# Mutational analysis of a minibinder against a Citrobacter Rap1a domain protein

The target was a Rap1a immunity protein domain-containing protein from Citrobacter.

Target sequence: MNTIAKLILTFSLYIPLVSHAENTEEFNGDYLLNGYELYEKDHNAIYQLPASAAFSGYVRGIVTVLSAEKDICISDPFDINQAFDVVGSLLKTNPQERNNLPAVIVAEALVEKYPCSPNGPSQRN

Starting binder sequence: DDDDDDDDDSSSSSRERRKRKFARLIAAFAAVFGGKGDPKELYERILEQIESSPRLRRFLDSN

Modelled complex:
């Protein structure tokens, strides 16, 4: 009795859990790198493949927010593809970075690539 | 035992504030776009990773 009831309960929990957790890929540095590599192979991957779309959306989102906060400075014309390449290069040349949170990895690359030059007073109050 | 309560003031206090604001911004992204787990845990991990990153430390120092 307990064994069969346990199997039924486990199966019921497993079905909803499978529905929610079946995308088993964790969004980590390896996932981020995979998304970049798909884009590097075919730039249309950011529109067609989930891993590459996640990579590009994540990078663009952090660019937007850090630029709005004046933590980075983007010059015109801005080429988002350069931001993708800087993030991808950081991941390729620093395998230990893949253990960091993706948001930290992206932020590291962006603050290094897009420093705010000393245009100081107009930026701060 | 530490008396950094006095607002250790000036540039050290300002840098700590910028670090915390930066970490909250990044934590929001980590929470929204697939970071798993508790938002407070993500924030603490981000603080640790900032302190371990020469790039982010240099960014905070040069601001």
């Amino acid at each position: 009795m307990n064994t069969i009831a346990k199997l039924i309960l486990t199966f019921s929990l497993y079905i909803p859990l499978v529905s929610h957790a079946e995308n088993t890929e964790e969004f980590n540095g390896d996932y981020l790198l995979n998304g970049y590599e798909l884009y590097e192979k075919d730039h249309n991957a950011i529109y067609q493949l989930p891993a590459s779309a996640a990579f590009s959306g994540y990078v663009r989102g952090i660019v937007t927010v850090l630029s709005a906060e004046k933590d980075i400075c983007i010059s015109d014309p801005f080429d988002i593809n350069q931001a993708f390449d800087v993030v991808g290069s950081l991941l390729k040349t620093n395998p230990q970075e893949r253990n960091n949170l993706p948001a930290v990895i992206v932020a590291e690359a962006l603050v290094e690539k897009y420093p705010c030059s000393p245009n100081g007073p107009s930026q701060r109050n | 035992d530490d008396d950094d309560d006095d607002d250790d003031d000036s540039s050290s206090s300002s840098r700590e504030r910028r670090k915390r604001k930066f970490a909250r911004l990044i934590a929001a992204f980590a929470a929204v776009f697939g970071g798993k787990g508790d938002p407070k845990e993500l924030y603490e991990r981000i603080l640790e990773q900032i302190e371990s990153s020469p790039r982010l430390r240099r960014f905070l120092d040069s601001n």

All structures and binding effects were predicted by computation, and none was measured experimentally.

## 1. R58H

Binder Arg58, in helix 3, formed a salt bridge with target Glu112. The R58H variant was predicted to bind about as well as its parent, the starting design, and was not kept. His58 made no stable contact with the target, which suggested that this salt bridge was dispensable.

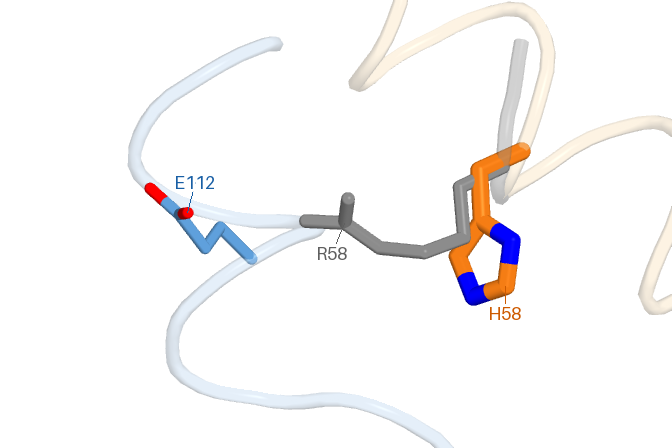
R58H beside target Glu112, with the old side chain in gray, the new one in orange and the target in blue. In every panel, a dashed line is a polar contact in that particular model; only those that persist from model to model count as bonds in the text.

## 2. A30L/F33A

Binder Ala30, in helix 1, grazed target Tyr58 and Ala103, while Phe33, in the following loop, packed against Tyr58. With A30L/F33A in place, predicted binding was far worse, and the pair was discarded. Leu30 reached target Leu101, Pro102 and Ala103, and Ala33 touched Phe27 and Tyr58, but binder Leu42 lost target Leu101. Crowding by the leucine or loss of the aromatic ring could have been responsible.

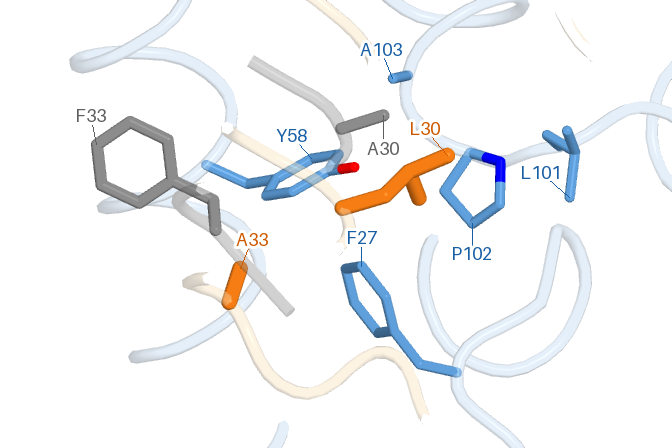
A30L/F33A with target Phe27, Tyr58, Leu101, Pro102 and Ala103.

## 3. F33N/N63Q

Binder Phe33 lay against target Tyr58, and the C-terminal Asn63 brushed target Asp71 and Arg124. With F33N/N63Q, the binder ranked above the parent in predicted binding, and this candidate became the new parent. Asn33 contacted target Phe27 as well as Tyr58, while Gln63 only skimmed Lys70 and Asp71. These small changes did not clearly explain the gain, and neither mutation could be credited alone.

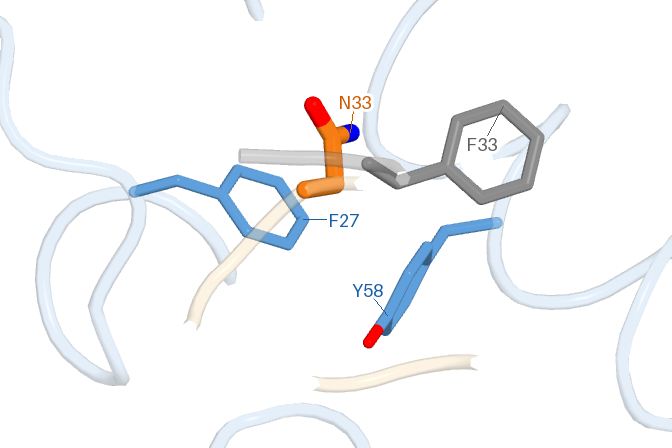
F33N with target Phe27 and Tyr58.

## 4. R55H/F59H

In binder helix 3, Arg55 packed against target Glu108 and formed a salt bridge with Glu112, while Phe59 rested on Asp71 and Val111. R55H/F59H rendered the binder less potent in the predictions and was dropped. Both histidines kept the packing partners, with His55 hydrogen bonding to target Glu112 and His59 to Asp71. Histidine is mostly neutral and more polar than phenylalanine, so the cost may have come from the lost charge pair, poorer cover of target Val111, or both.

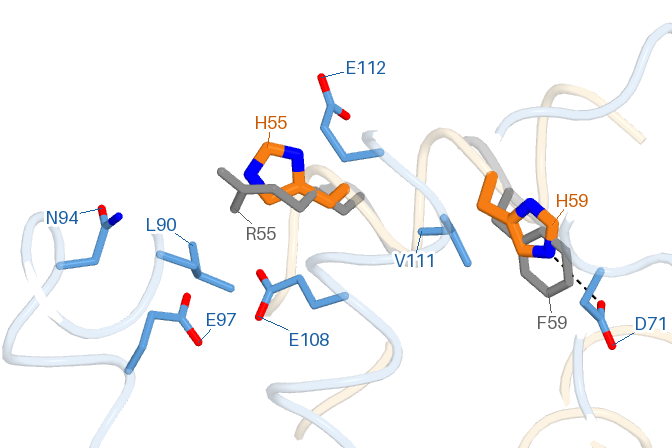
R55H/F59H with target residues including Asp71, Glu108, Val111 and Glu112.

## 5. F59M

Binder Phe59 spanned target Asp71 and Val111. The F59M variant was essentially no different from the parent in predicted binding and was not adopted. Met59 retained only target Val111, and binder Arg58 lost its salt bridge to target Glu112. A flexible hydrophobic side chain appeared to be an adequate substitute for the ring.

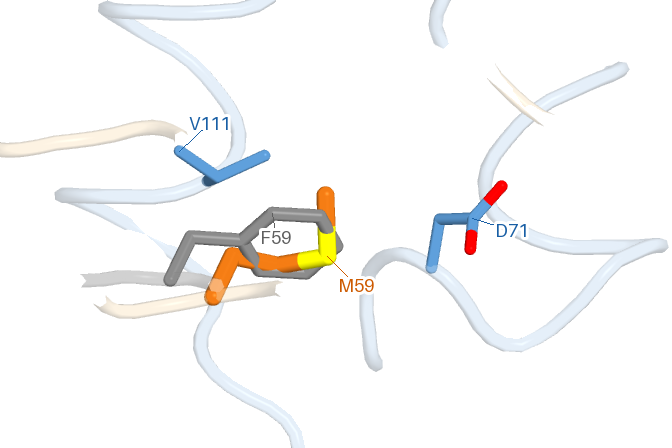
F59M with target Asp71 and Val111.

## 6. S53H

Binder Ser53, in the loop between helices 2 and 3, touched target Glu108 and hydrogen bonded to it. With S53H in place, the binder was expected to bind far worse, and the parent was retained. His53 preserved both interactions, and binder Ile26 gained target Ala107. However, binder Gln49 lost its hydrogen bond to the target Leu101 backbone, and binder Leu56 lost target Val111. The bulkier ring may have shifted the flanking helices.

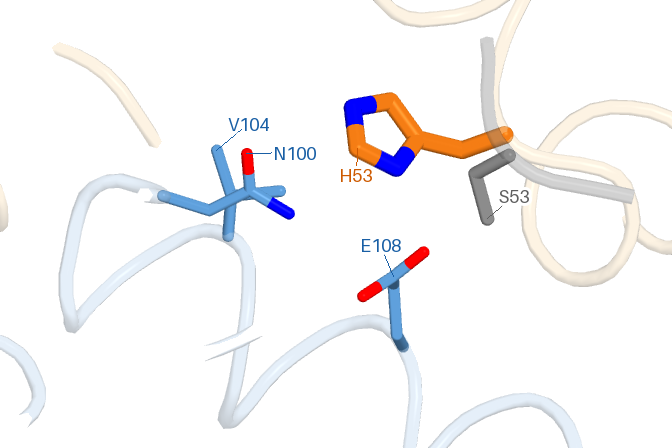
S53H with target Asn100, Val104 and Glu108.

## 7. F22M

Binder Phe22, in helix 1, packed against target Leu66 and Ala107. With F22M, the binder ranked far below the parent in computed binding, and the mutation was rejected. Met22 left both residues and contacted target Asp71 instead, while binder Lys21 gained packing against target Glu69. Methionine, though hydrophobic, probably could not fill this nonpolar site as the broad, rigid ring did.

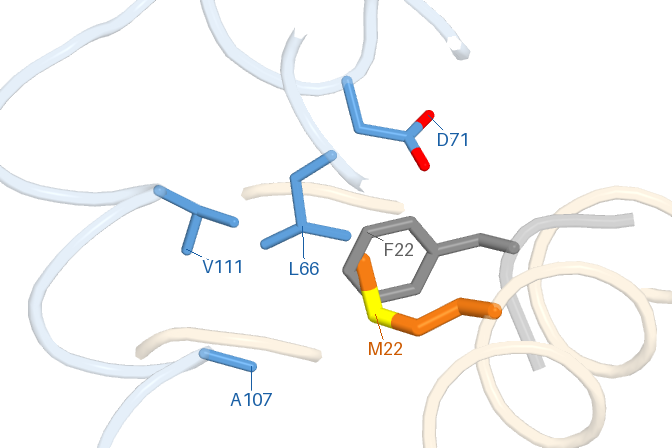
F22M with target Leu66, Asp71, Ala107 and Val111.

## 8. F22A

The next candidate also altered binder Phe22, which bridged target Leu66 and Ala107. F22A left the binder far less potent by prediction and was set aside. No reliable bound structure emerged, so new contacts could not be assigned. Together with the methionine result, this suggested that the ring anchored the interface.

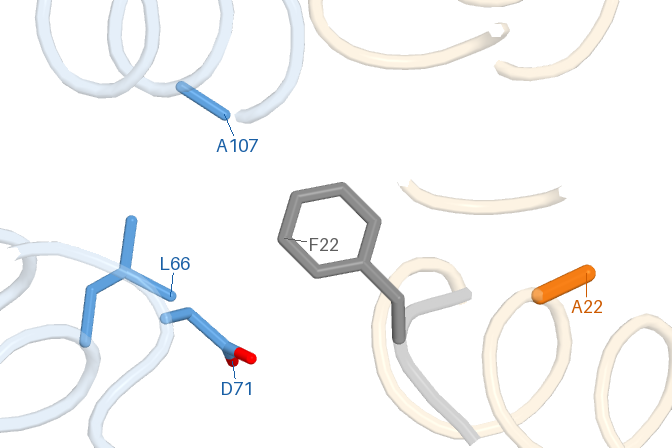
F22A, overlaid on the parent's pose, with target Leu66, Asp71 and Ala107.

## 9. Q49I/R55L

Binder Gln49, in helix 2, packed against target Asn100 and Val104 and hydrogen bonded to the Leu101 backbone. Binder Arg55 lay against target Glu108 and paired with Glu112. The Q49I/R55L variant was predicted to be a much weaker binder than the parent and was discarded. Its placement on the target was too uncertain to interpret. Neither aliphatic side chain can supply the original polar interaction, a plausible cause, although the two effects were not separated.

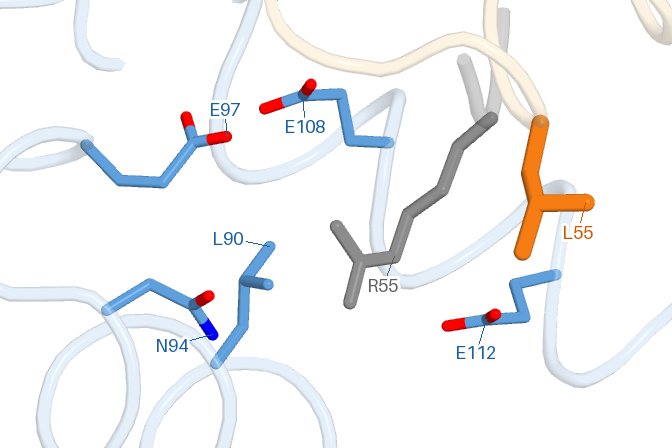
R55L, overlaid on the parent's pose, with target residues including Glu108 and Glu112.

## 10. S53N

The hydroxyl-bearing binder Ser53 formed a hydrogen bond with target Glu108. With S53N in place, modelled binding was far worse, and serine was kept. Asn53 maintained the bond, binder Arg55 gained a salt bridge to target Glu108, and binder Arg58 lost its bridge to target Glu112. These contacts did not account for so large a drop. Because histidine had also kept the bond and fared badly, serine's small size or its effect on loop shape probably mattered.

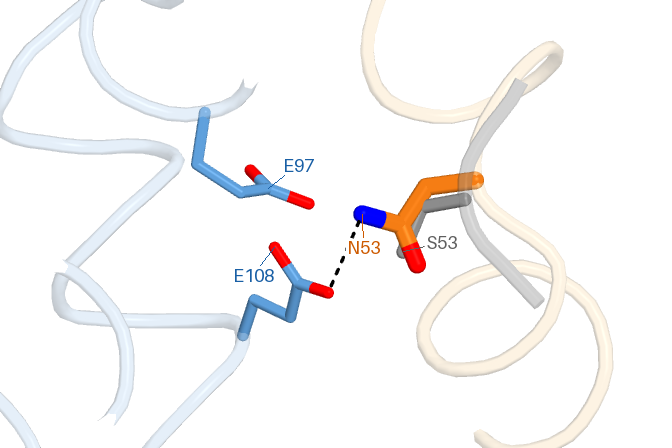
S53N with target Glu97 and Glu108.

## 11. I26L

Binder Ile26, in helix 1, packed against target Ala103. With I26L, the binder was predicted to rank above the parent, and the mutation was carried forward. Leu26 contacted target Ala103, Val104 and Ala107. Leucine branches farther from the backbone and is more favorable in helices than isoleucine, which may have improved the fit against this nonpolar helical face.

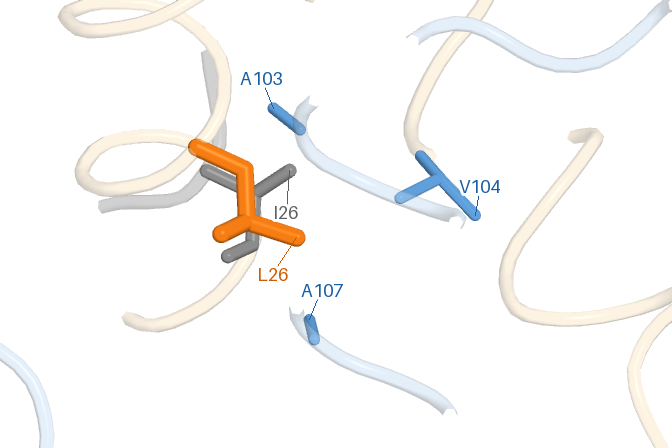
I26L with target Ala103, Val104 and Ala107.

## 12. K21R

Binder Lys21, in helix 1, formed a salt bridge with target Glu69. K21R left predicted potency about equal to that of the parent and was not kept. Arg21 paired with both Glu69 and Asp71 on the target but also approached its positively charged Arg124. Repulsion may have offset the added attraction.

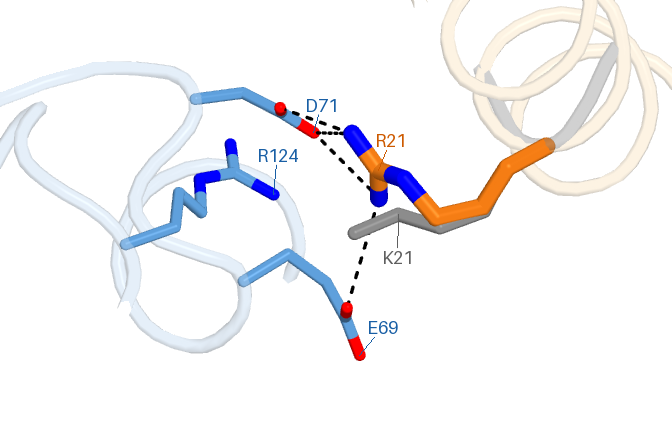
K21R with target Glu69, Asp71 and Arg124.

## 13. F29W

Binder Phe29, in helix 1, covered target Tyr58, Gly61, Ile62 and Val65 and made a backbone hydrogen bond with Tyr58. The F29W variant was a weaker predicted binder than the parent and was dropped. Trp29 packed against the same residues but lacked the hydrogen bond. The shallow space over target Gly61 probably accommodated a phenyl ring better than the larger indole.

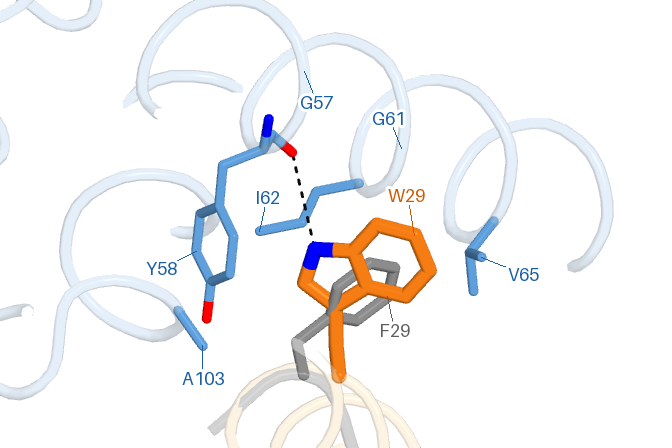
F29W with target residues including Tyr58, Gly61, Ile62 and Val65.

## 14. N33F

Binder Asn33 touched target Phe27 and Tyr58, and N33F restored the starting residue. With this reversion in place, the binder was expected to bind about the same, so Asn33 stayed. Phe33 added target Ala54 and Gly57, but binder Leu26 lost target Val104 and binder Phe29 lost its backbone hydrogen bond. Gains and losses may have cancelled. In this background, asparagine offered no clear advantage, leaving the source of the F33N/N63Q improvement unresolved.

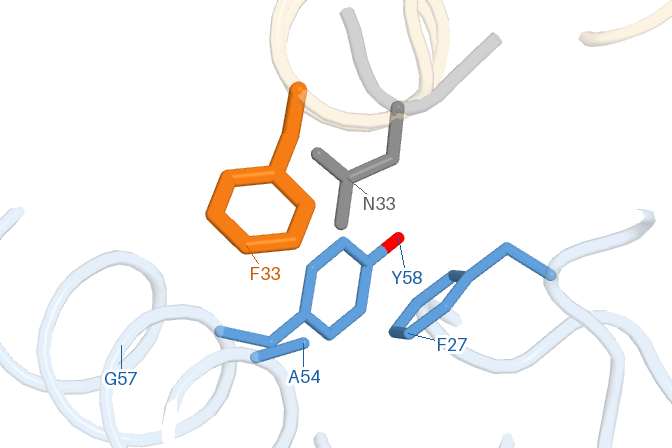
N33F with target Phe27, Ala54, Gly57 and Tyr58.

## 15. R45E

Binder Arg45, in helix 2, rested against target Leu101. With R45E, the binder ranked alongside the parent in predicted binding, and the parent was retained. Glu45 packed against the same leucine. Tolerance of the charge reversal suggested that this contact relied on the side chain's nonpolar stem.

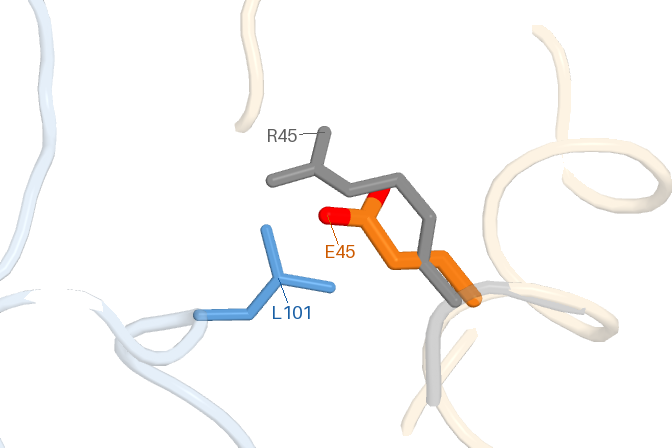
R45E with target Leu101.

## 16. L42I

Binder Leu42, in helix 2, made only marginal contact with target Leu101. L42I left the binder about equally potent in the predictions and was not adopted. Ile42 was similarly distant, while binder Leu56 gained target Ala107. Exchanging hydrophobic isomers at the rim of the interface apparently mattered little.

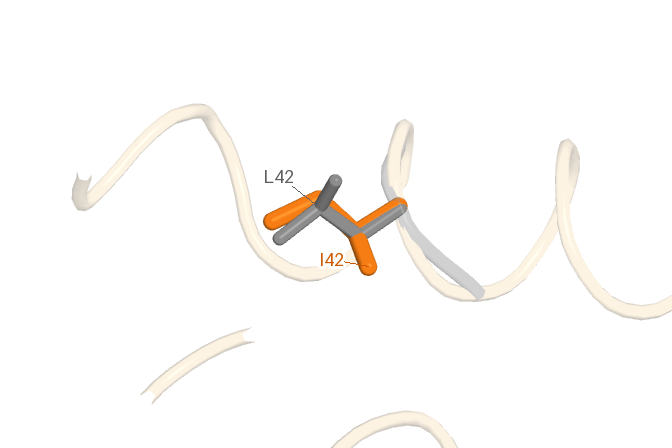
L42I, with no target residue close enough to be drawn.

## 17. G35S

Binder Gly35, in the loop after helix 1, had no consistent target contact. The G35S variant was predicted to be a stronger binder and became the parent. Ser35 lightly touched target Phe27, Leu101 and Pro102. Meanwhile, binder Leu26 lost target Val104, Asn33 lost target Phe27, and Phe29 lost its backbone hydrogen bond, so none of these appeared essential. The contacts did not explain the gain, though replacing glycine may have made the loop less flexible.

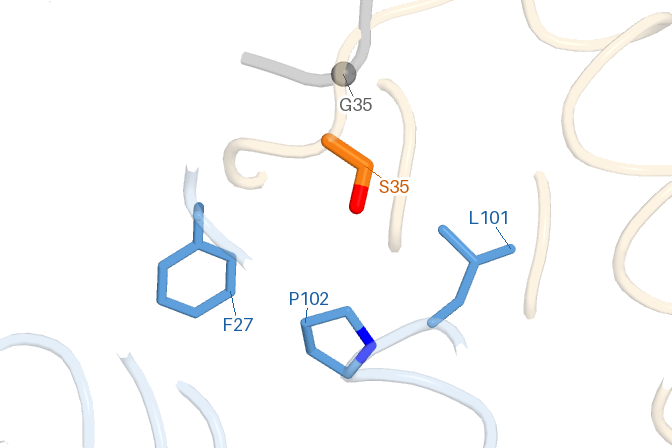
G35S with target Phe27, Leu101 and Pro102.

## 18. I46R

Binder Ile46, in helix 2, packed against target Leu101 and Val104. With I46R in place, computed binding was far worse, and the candidate was rejected. Arg46 retained only Leu101, with which binder Leu42 lost its packing. Binder Leu26, Asn33 and Leu56 gained target Val104, Phe27 and Ala107, respectively, without making up the loss. A long, charged side chain was probably ill suited to this hydrophobic patch.

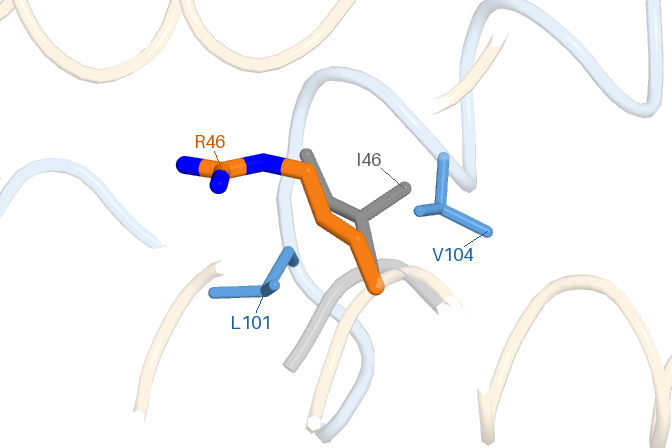
I46R with target Leu101 and Val104.

## 19. L25K

Binder Leu25, in helix 1, lay against target Val65 and Glu69. L25K left expected potency about level with the parent and was not kept. Lys25 lost Val65 but still packed against Glu69 and formed salt bridges with Glu69 and Asp71. At this boundary between nonpolar and acidic surface, charge pairing appeared to compensate for the lost hydrophobic contact.

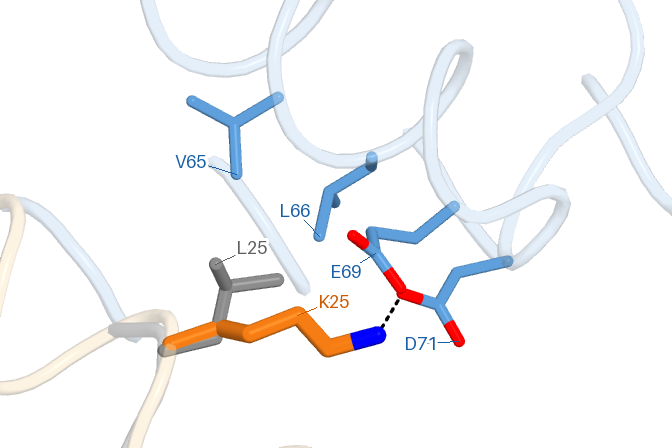
L25K with target Val65, Leu66, Glu69 and Asp71.

## Final design and preferences of the target

The best design carried I26L/F33N/G35S/N63Q. It was predicted to bind far better than the starting design, and its interface was modelled with confidence.

Final binder sequence: DDDDDDDDDSSSSSRERRKRKFARLLAAFAAVNGSKGDPKELYERILEQIESSPRLRRFLDSQ

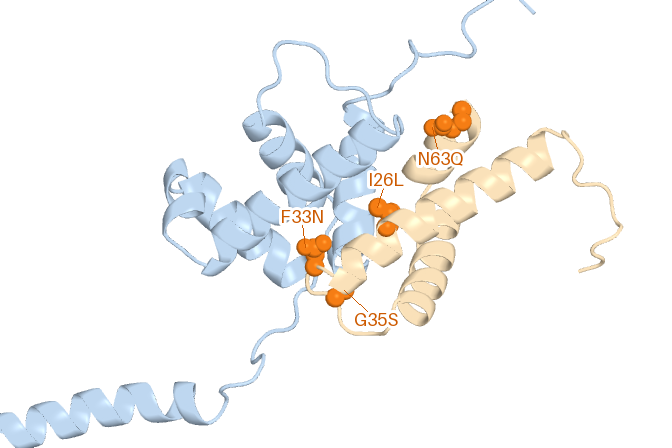
The final complex, with the target in pale blue, the binder in pale orange and the side chains that differ from the start as orange spheres.

The predictions favored closely fitted hydrophobic side chains at the center of the interface. These were binder Phe22 against target Leu66 and Ala107, Leu26 against Ala107, Phe29 against Tyr58, Gly61, Ile62 and Val65, and Ile46 against Leu101 and Val104. They disfavored methionine or alanine at binder position 22, tryptophan at 29 and arginine at 46.

Next to this core, the predictions favored a small serine at binder position 53, hydrogen bonded to target Glu108, over histidine or asparagine. They also supported keeping binder Gln49 for the target Leu101 backbone and Arg55 for target Glu112, although both were changed only in double mutants. Serine was preferred to glycine at binder position 35, and the pairs A30L/F33A, R55H/F59H and Q49I/R55L were best avoided.

Binder positions 21, 25, 33, 42, 45, 58 and 59 each tolerated a single substitution with little predicted effect. Overall, the predictions favored preserving the fit of the core and Ser53, while extra salt bridges at the rim brought no clear benefit.